# Side-chain swaps in a minibinder against bacterial malonic semialdehyde reductase

Target sequence: MRRLCLLFTHEEITLNITTAIETRRSFRQFDPNHEISEAEIERLIALTMLSPTPGNTQPWRFVVVRDAALRNYIRAAASGQAQVTDASVLIILTADLSAWRTEPERYARTTGPEMSKILAKSMTDFYKDREWLQRDDAMKSTGLAAMTLMLAAKELGYESCPMGGFDIDAVGRLINLPSDHVISMFVTIGKPVADAYPRGGQLPIEEVVVRDRFA

Starting binder sequence: NFDSPSPSDSEGFEFFMVRALRQILSDVKNGEKTEKEQESIKKMLKMKQAAGFFRSSESKKLVREILKLLS

Predicted structure:
Amino acid sequence: MRRLCLLFTHEEITLNITTAIETRRSFRQFDPNHEISEAEIERLIALTMLSPTPGNTQPWRFVVVRDAALRNYIRAAASGQAQVTDASVLIILTADLSAWRTEPERYARTTGPEMSKILAKSMTDFYKDREWLQRDDAMKSTGLAAMTLMLAAKELGYESCPMGGFDIDAVGRLINLPSDHVISMFVTIGKPVADAYPRGGQLPIEEVVVRDRFA
Amino acid sequence: NFDSPSPSDSEGFEFFMVRALRQILSDVKNGEKTEKEQESIKKMLKMKQAAGFFRSSESKKLVREILKLLS
């Protein structure tokens, strides 16, 4: 027997941004035996924390779920979707609706002690009594973080699935969600064992682009 | 990759910076700052201006207006 089988690790291949965007799919079947390291998770979170956010308020929280029993309960709350238990890790993204007022000087700490207090006051005066905006900007930030996380996962040789279909109240109880948080979505991360479903197709660009003003 | 610190370090804060500067300008115009507070504001704004902290045309304009009133 003289046949050599050459295997290349895809971890040595540099992924450009265009390819990452074009090939990102929601994978629903993962290798349940693939372990993601703590170092890999920390790298993913570190990259994700570079996402833009209004006022640098960083309202995203990453509930990293590894506990098998907890993942089973969450899967039951997510219509039994297998990726919840079978991906290497489940991350639940929550939005901290109080981040804008929690030690807000720290968000501008690089500007020095005097300017950071001035900026914090300007920011907190802007958000005060505007609960709709406190929520909207916090959730917007988690959406930006979720996309960054999924692209970062591809950079590290993983695939992902963003999920919004779950019993929000049940998951909140399972993770002891603080009363001033809302759950944004799940992101499951792992090694796929089947192709993603094909794209459903994009709307025509003319339908989603408005030039200057709505008619 | 960190070659050097940004002089503004206020990236992402422009909206709140302009709001703060507009409030300071209004307070100075309306006599709502003591002479001690005015001197503190003047010193801080001059220091930040010299360091290139204010990057937008609007923030630069507001700082010039405040400093003119406090001169």

The site on the reductase comprised a loop from Pro52 to Asn56 and a largely helical stretch from Tyr107 to Tyr127. The 71-residue binder laid its first helix against target residues including Gly55, Leu119 and Phe126, while its second helix and the following loop gathered around target Met115. Nothing was measured in the laboratory, and all structures and effects on binding were computed.

## 1. M44L

Met44, in the binder's second helix, rested against target Glu114 and Met115. The M44L mutant was predicted to bind more strongly than the starting design and became the running best. Leucine kept both partners, so the contacts did not explain the gain, although a less flexible side chain may cost less to immobilize.

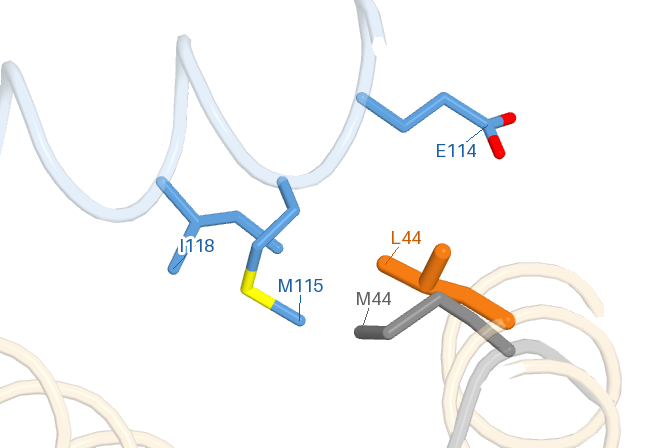
M44L beside target Glu114, Met115 and Ile118, with the old side chain gray, the new one orange and target residues blue. Throughout, dashed lines are the polar contacts of just the one model drawn; the discussion ignores those that don't recur across predictions.

## 2. S8L

Ser8, in the binder's N-terminal loop, had no lasting contact with the target. For predicted binding, S8L was neutral, and it was not kept. Leucine reached target Pro54, but this nonpolar contact apparently added little.

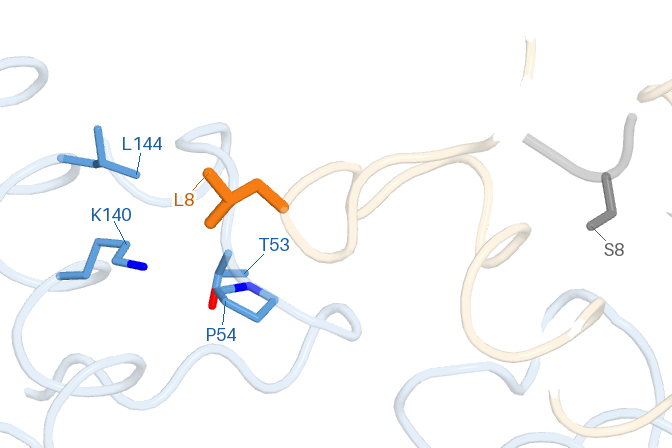
S8L near target Thr53, Pro54, Lys140 and Leu144, with the old binder overlaid on the new pose.

## 3. R19M+K48E

Binder Arg19, in the first helix, lay against target Phe126. Lys48, in the second, touched target Met115 and hydrogen-bonded to the Thr111 backbone. The modelled effect of R19M+K48E was detrimental, and the pair was dropped. Both positions kept their packing, but the hydrogen bond disappeared. Glutamate cannot replace lysine as a donor to a backbone carbonyl, a plausible cause, though neither swap was tested alone.

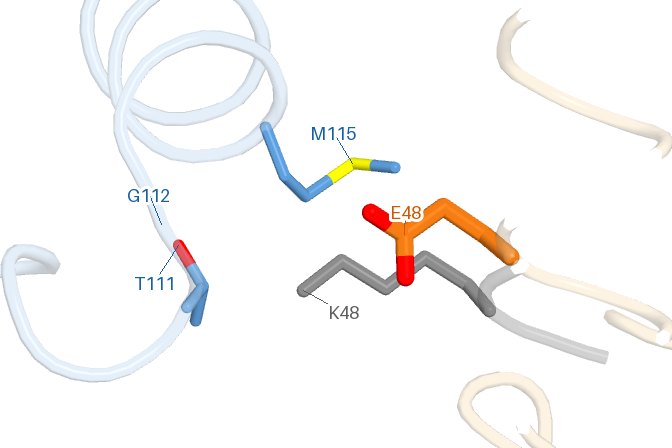
K48E beside target Thr111, Gly112 and Met115.

## 4. E11P+R19G

Glu11, in the binder's loop, lacked a stable partner, whereas Arg19 leaned on target Phe126. Compared with the running best, E11P+R19G showed a loss of predicted affinity and was set aside. In a shifted pose, Pro11 met target Pro52 and Thr53 and formed a backbone hydrogen bond with Gly55, while binder Ser10 reached Asn56. However, Gly19 only grazed target Ser122, and binder Phe13 left Ala108. Losing these contacts, or loosening the helix with glycine, may have outweighed the additions.

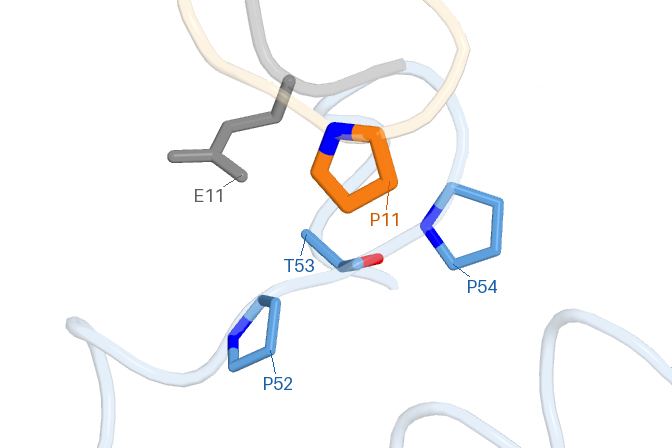
E11P near target Pro52, Thr53 and Pro54, with the old binder overlaid on the new pose.

## 5. F13N+R19Y

In the binder's first helix, Phe13 contacted target Gly55, Asn56 and Ala108, and Arg19 contacted Phe126. The computed result for F13N+R19Y was a loss of binding, so the running best stood. The binder moved, leaving Asn13 just brushing target Leu119. Tyr19 met target Ser122 and Phe126, and binder Pro5 and Phe16 picked up Phe126 and Tyr127, respectively. These gains probably could not offset trading a well-packed ring for a small polar group.

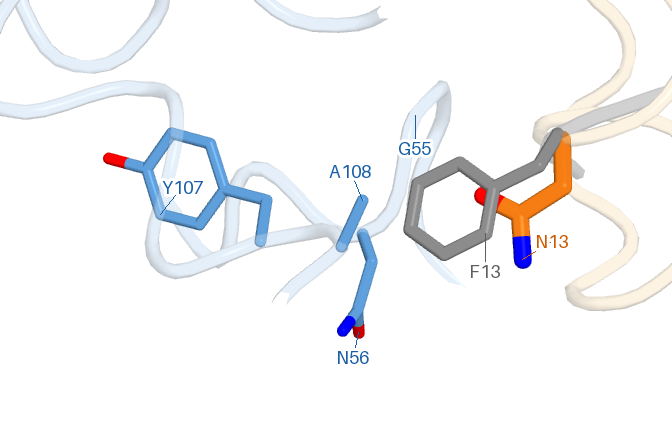
F13N among target Gly55, Asn56, Tyr107 and Ala108.

## 6. F15L

Phe15, also in the binder's first helix, sat against target Phe126. Predicted affinity declined with F15L, and the swap was rejected. Leucine still reached Phe126, but the pose changed. Hydrophobicity alone seemed insufficient here, perhaps because a broad aromatic ring fitted the target's ring better.

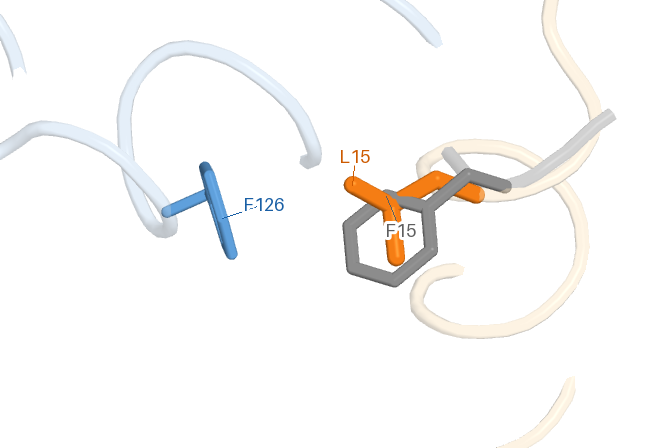
F15L beside target Phe126.

## 7. D3Y+L44M

Asp3, in the binder's loop, skimmed target Pro52, while Leu44 lay on Glu114 and Met115. The D3Y+L44M mutant was expected to bind less strongly than the running best and was discarded. Tyr3 found target Pro54, and Met44 retained leucine's partners. Since L44M undid the favorable swap of mutant 1, it was the likelier cause.

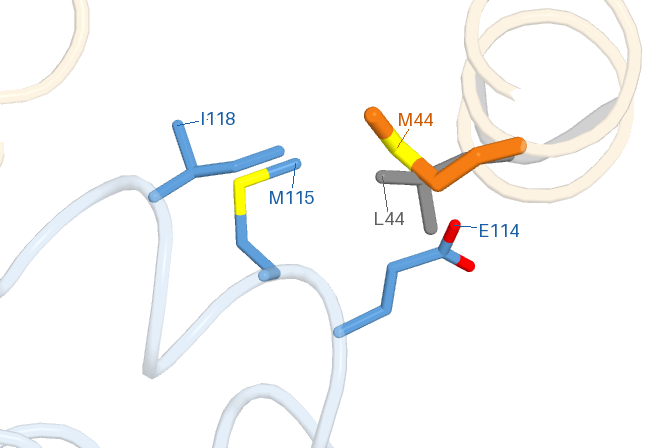
L44M beside target Glu114, Met115 and Ile118.

## 8. F2V+M17W

Binder Phe2, in the loop, touched target Pro54, and Met17, in the first helix, touched Leu119. For modelled binding, F2V+M17W was detrimental, and neither swap was kept. Val2 had no lasting contact, while Trp17 spread over target Met115, Ile118 and Leu119 in an altered pose. The bulky indole may have displaced the helix, although the lost Pro54 contact could also have mattered.

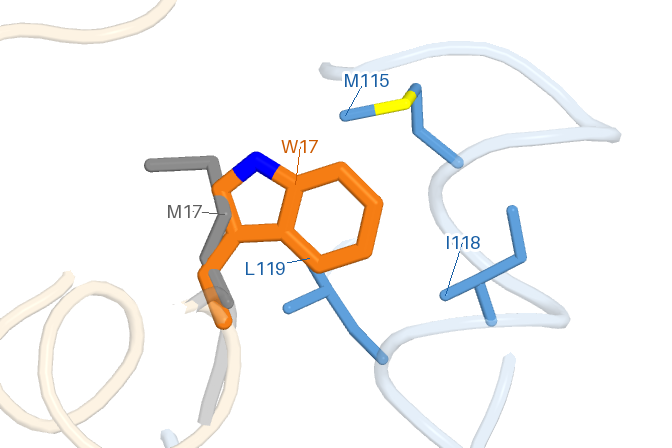
M17W beside target Met115, Ile118 and Leu119.

## 9. F2D+S8I

Within the binder's loop, Phe2 rested on target Pro54 and Ser8 had no regular partner. The predicted effect of F2D+S8I was neutral, leaving the running best unchanged. Asp2 only grazed target Phe126 and Arg130, but Ile8 nestled among Pro52, Pro54, Lys140 and Leu144, and binder Ser6 reached Phe126. Packing gained in one part of the loop possibly balanced packing lost in another.

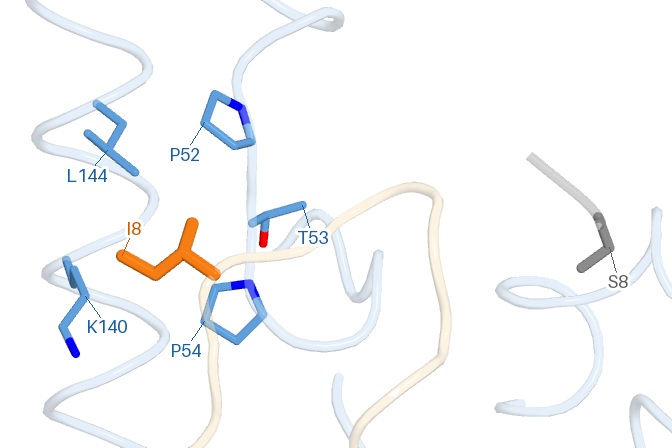
S8I near target Pro52, Thr53, Pro54, Lys140 and Leu144, with the old binder overlaid on the new pose.

## 10. M17F+F53Y

Binder Met17 contacted target Leu119, and binder Phe53, in the loop after the second helix, covered Thr111 and Met115. Relative to the running best, M17F+F53Y showed a large loss of predicted affinity and was dropped. The pose shifted, with Phe17 on target Met115 and Leu119 and Tyr53 no longer steadily engaged. A rigid ring at 17 may have crowded the interface, or the new hydroxyl at 53 may have resisted burial.

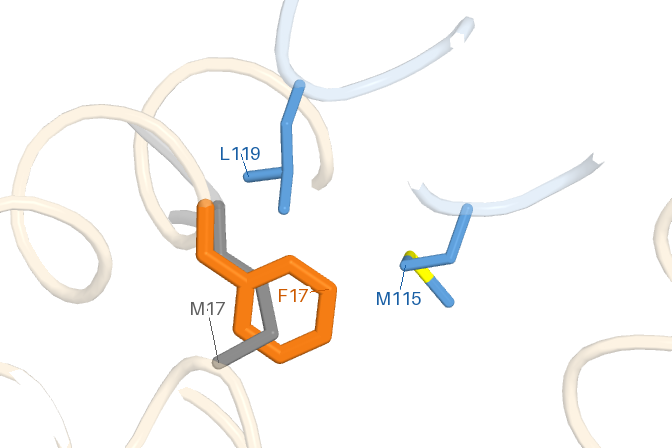
M17F beside target Met115 and Leu119.

## 11. P5S+E11I

Neither Pro5 nor Glu11 in the binder's loop engaged the target consistently. The computed result for P5S+E11I was a gain in binding, and this mutant became the running best. Ile11 lay along target Pro52, Thr53 and Pro54 and made a backbone hydrogen bond with Gly55, while Ser5 lightly touched Thr110 and Thr111. As the pose shifted, binder Ser10 gained target Asn56, Phe13 lost Ala108 and Phe16 lost Gly55.

Isoleucine plausibly suited the proline-rich surface better than charged glutamate, and removing Pro5 may have freed the loop. Mutant 4 had made similar contacts through position 11, but had also given up Arg19.

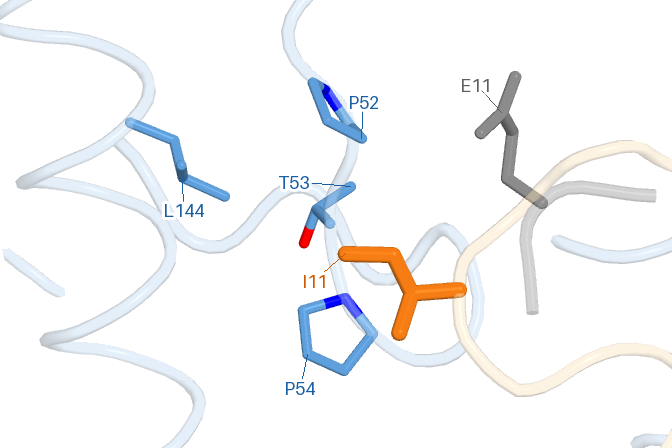
E11I near target Pro52, Thr53, Pro54 and Leu144, with the old binder overlaid on the new pose.

## 12. S6E+S8L

Binder Ser6 now shared a backbone hydrogen bond with target Thr110, while Ser8 remained unengaged. Predicted affinity improved with S6E+S8L, and both swaps were carried forward. Leu8 settled on target Ala108 and Thr111, whereas Glu6 merely brushed Thr111. Binder Ser4 took over hydrogen bonding to the Thr110 backbone, and Phe13 lost a contact with Thr111. Because S8L had been neutral in mutant 2, any benefit from leucine presumably depended on the rearranged loop or on Glu6.

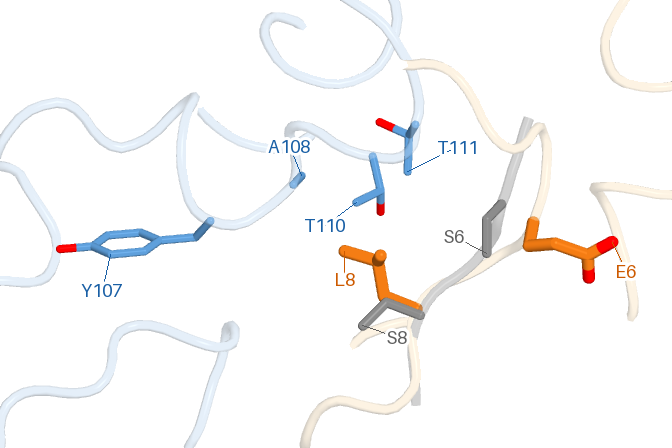
S6E+S8L beside target Tyr107, Ala108, Thr110 and Thr111.

## 13. M17L+S40R

Binder Met17 spanned target Met115 and Leu119, and Ser40, in the second helix, scarcely reached Glu114. The M17L+S40R mutant was predicted to bind about as strongly as the running best and was not adopted. Arg40 formed a salt bridge with target Glu114, but Leu17 kept only Leu119, and binder Phe2 lost its backbone hydrogen bond with Gly112. These effects may have cancelled, or each may have been small.

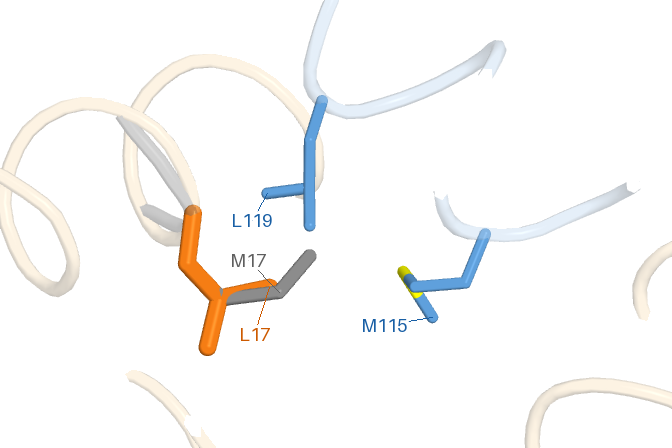
M17L beside target Met115 and Leu119.

## 14. F54V

Binder Phe54, in the loop after the second helix, made only glancing contact with target Met115. For predicted binding, F54V was detrimental, and phenylalanine was retained. Valine had no stable partner, and binder Ser4 lost a hydrogen bond to the target's Thr110 backbone. The ring may have supported the binder's own shape, since its direct contact explained little.

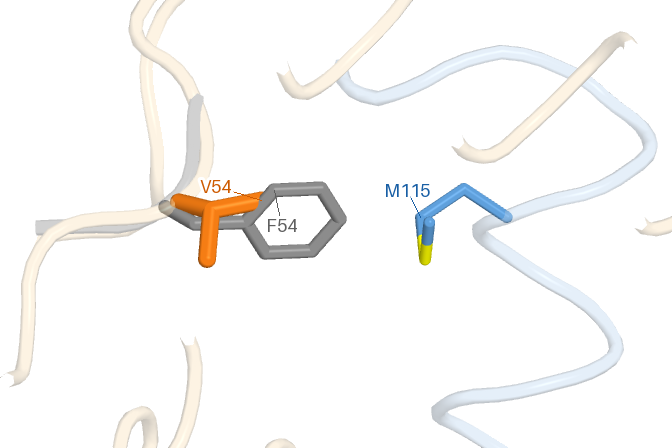
F54V beside target Met115.

## 15. L8S+F13G

Binder Leu8 lay on target Ala108 and Thr111, and Phe13 on Leu119. The modelled effect of L8S+F13G was strongly detrimental, and the pair was rejected. Ser8 only skimmed target Tyr107, Thr110 and Thr111, and Gly13 held no contact. Binder Ser10 gained target Gly55, but Asp3 left Gly112 and Ser4 lost a hydrogen bond to Thr110. Removing both hydrophobic side chains probably hollowed out the interface, and glycine may also have weakened the helix.

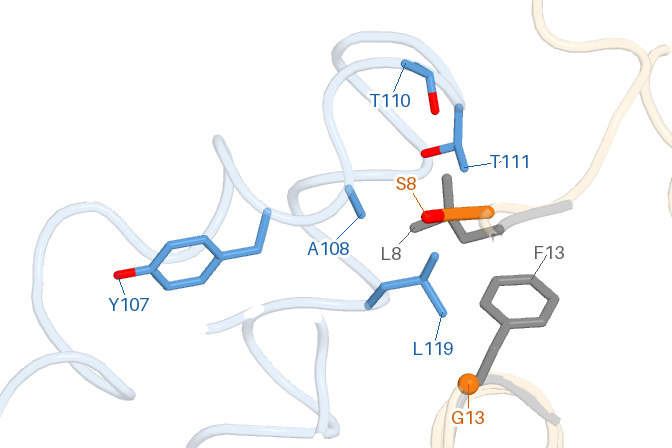
L8S+F13G among target Tyr107, Ala108, Thr110, Thr111 and Leu119.

## The best design and the target's preferences

Mutant 12 was the best overall. It carried P5S+S6E+S8L+E11I+M44L and was predicted to bind far better than the starting design, with a confidently modelled interface.

Final binder sequence: NFDSSEPLDSIGFEFFMVRALRQILSDVKNGEKTEKEQESIKKLLKMKQAAGFFRSSESKKLVREILKLLS

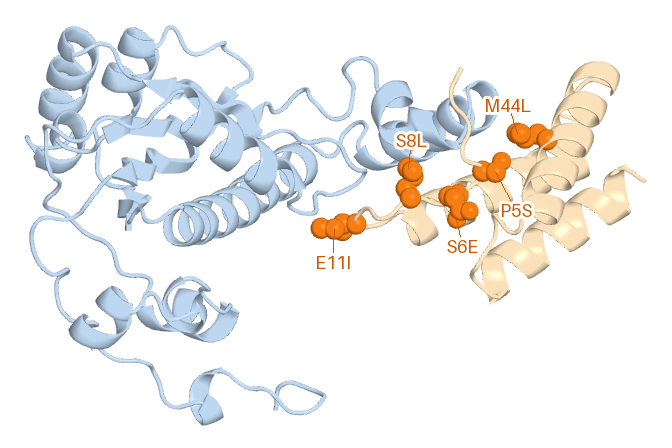
The final complex, with the target pale blue, the binder pale orange and side chains that differ from the start as orange spheres.

The predictions favored a largely hydrophobic face on the binder's first helix: Phe13 and flexible Met17 at target Leu119, and Phe15, Phe16 and the long Arg19 side chain at Phe126. Around target Met115, they favored binder Leu44 and Phe53, with Phe54 nearby and Lys48 donating a hydrogen bond to the Thr111 backbone. In the N-terminal loop, they favored branched nonpolar residues, with Ile11 on target Pro52 to Pro54 and Leu8 on Ala108 and Thr111, although each gain came with a companion swap. Backbone hydrogen bonds from binder positions 2, 4 and 11 also tied this loop to the target.

The predictions argued most directly against smaller aliphatic residues at binder positions 15 and 54, and against methionine at 44. Less certainly, because the swaps were paired, they disfavored small residues at 13, aromatic rings at 17, replacement of Arg19, glutamate at 48 and tyrosine at 53.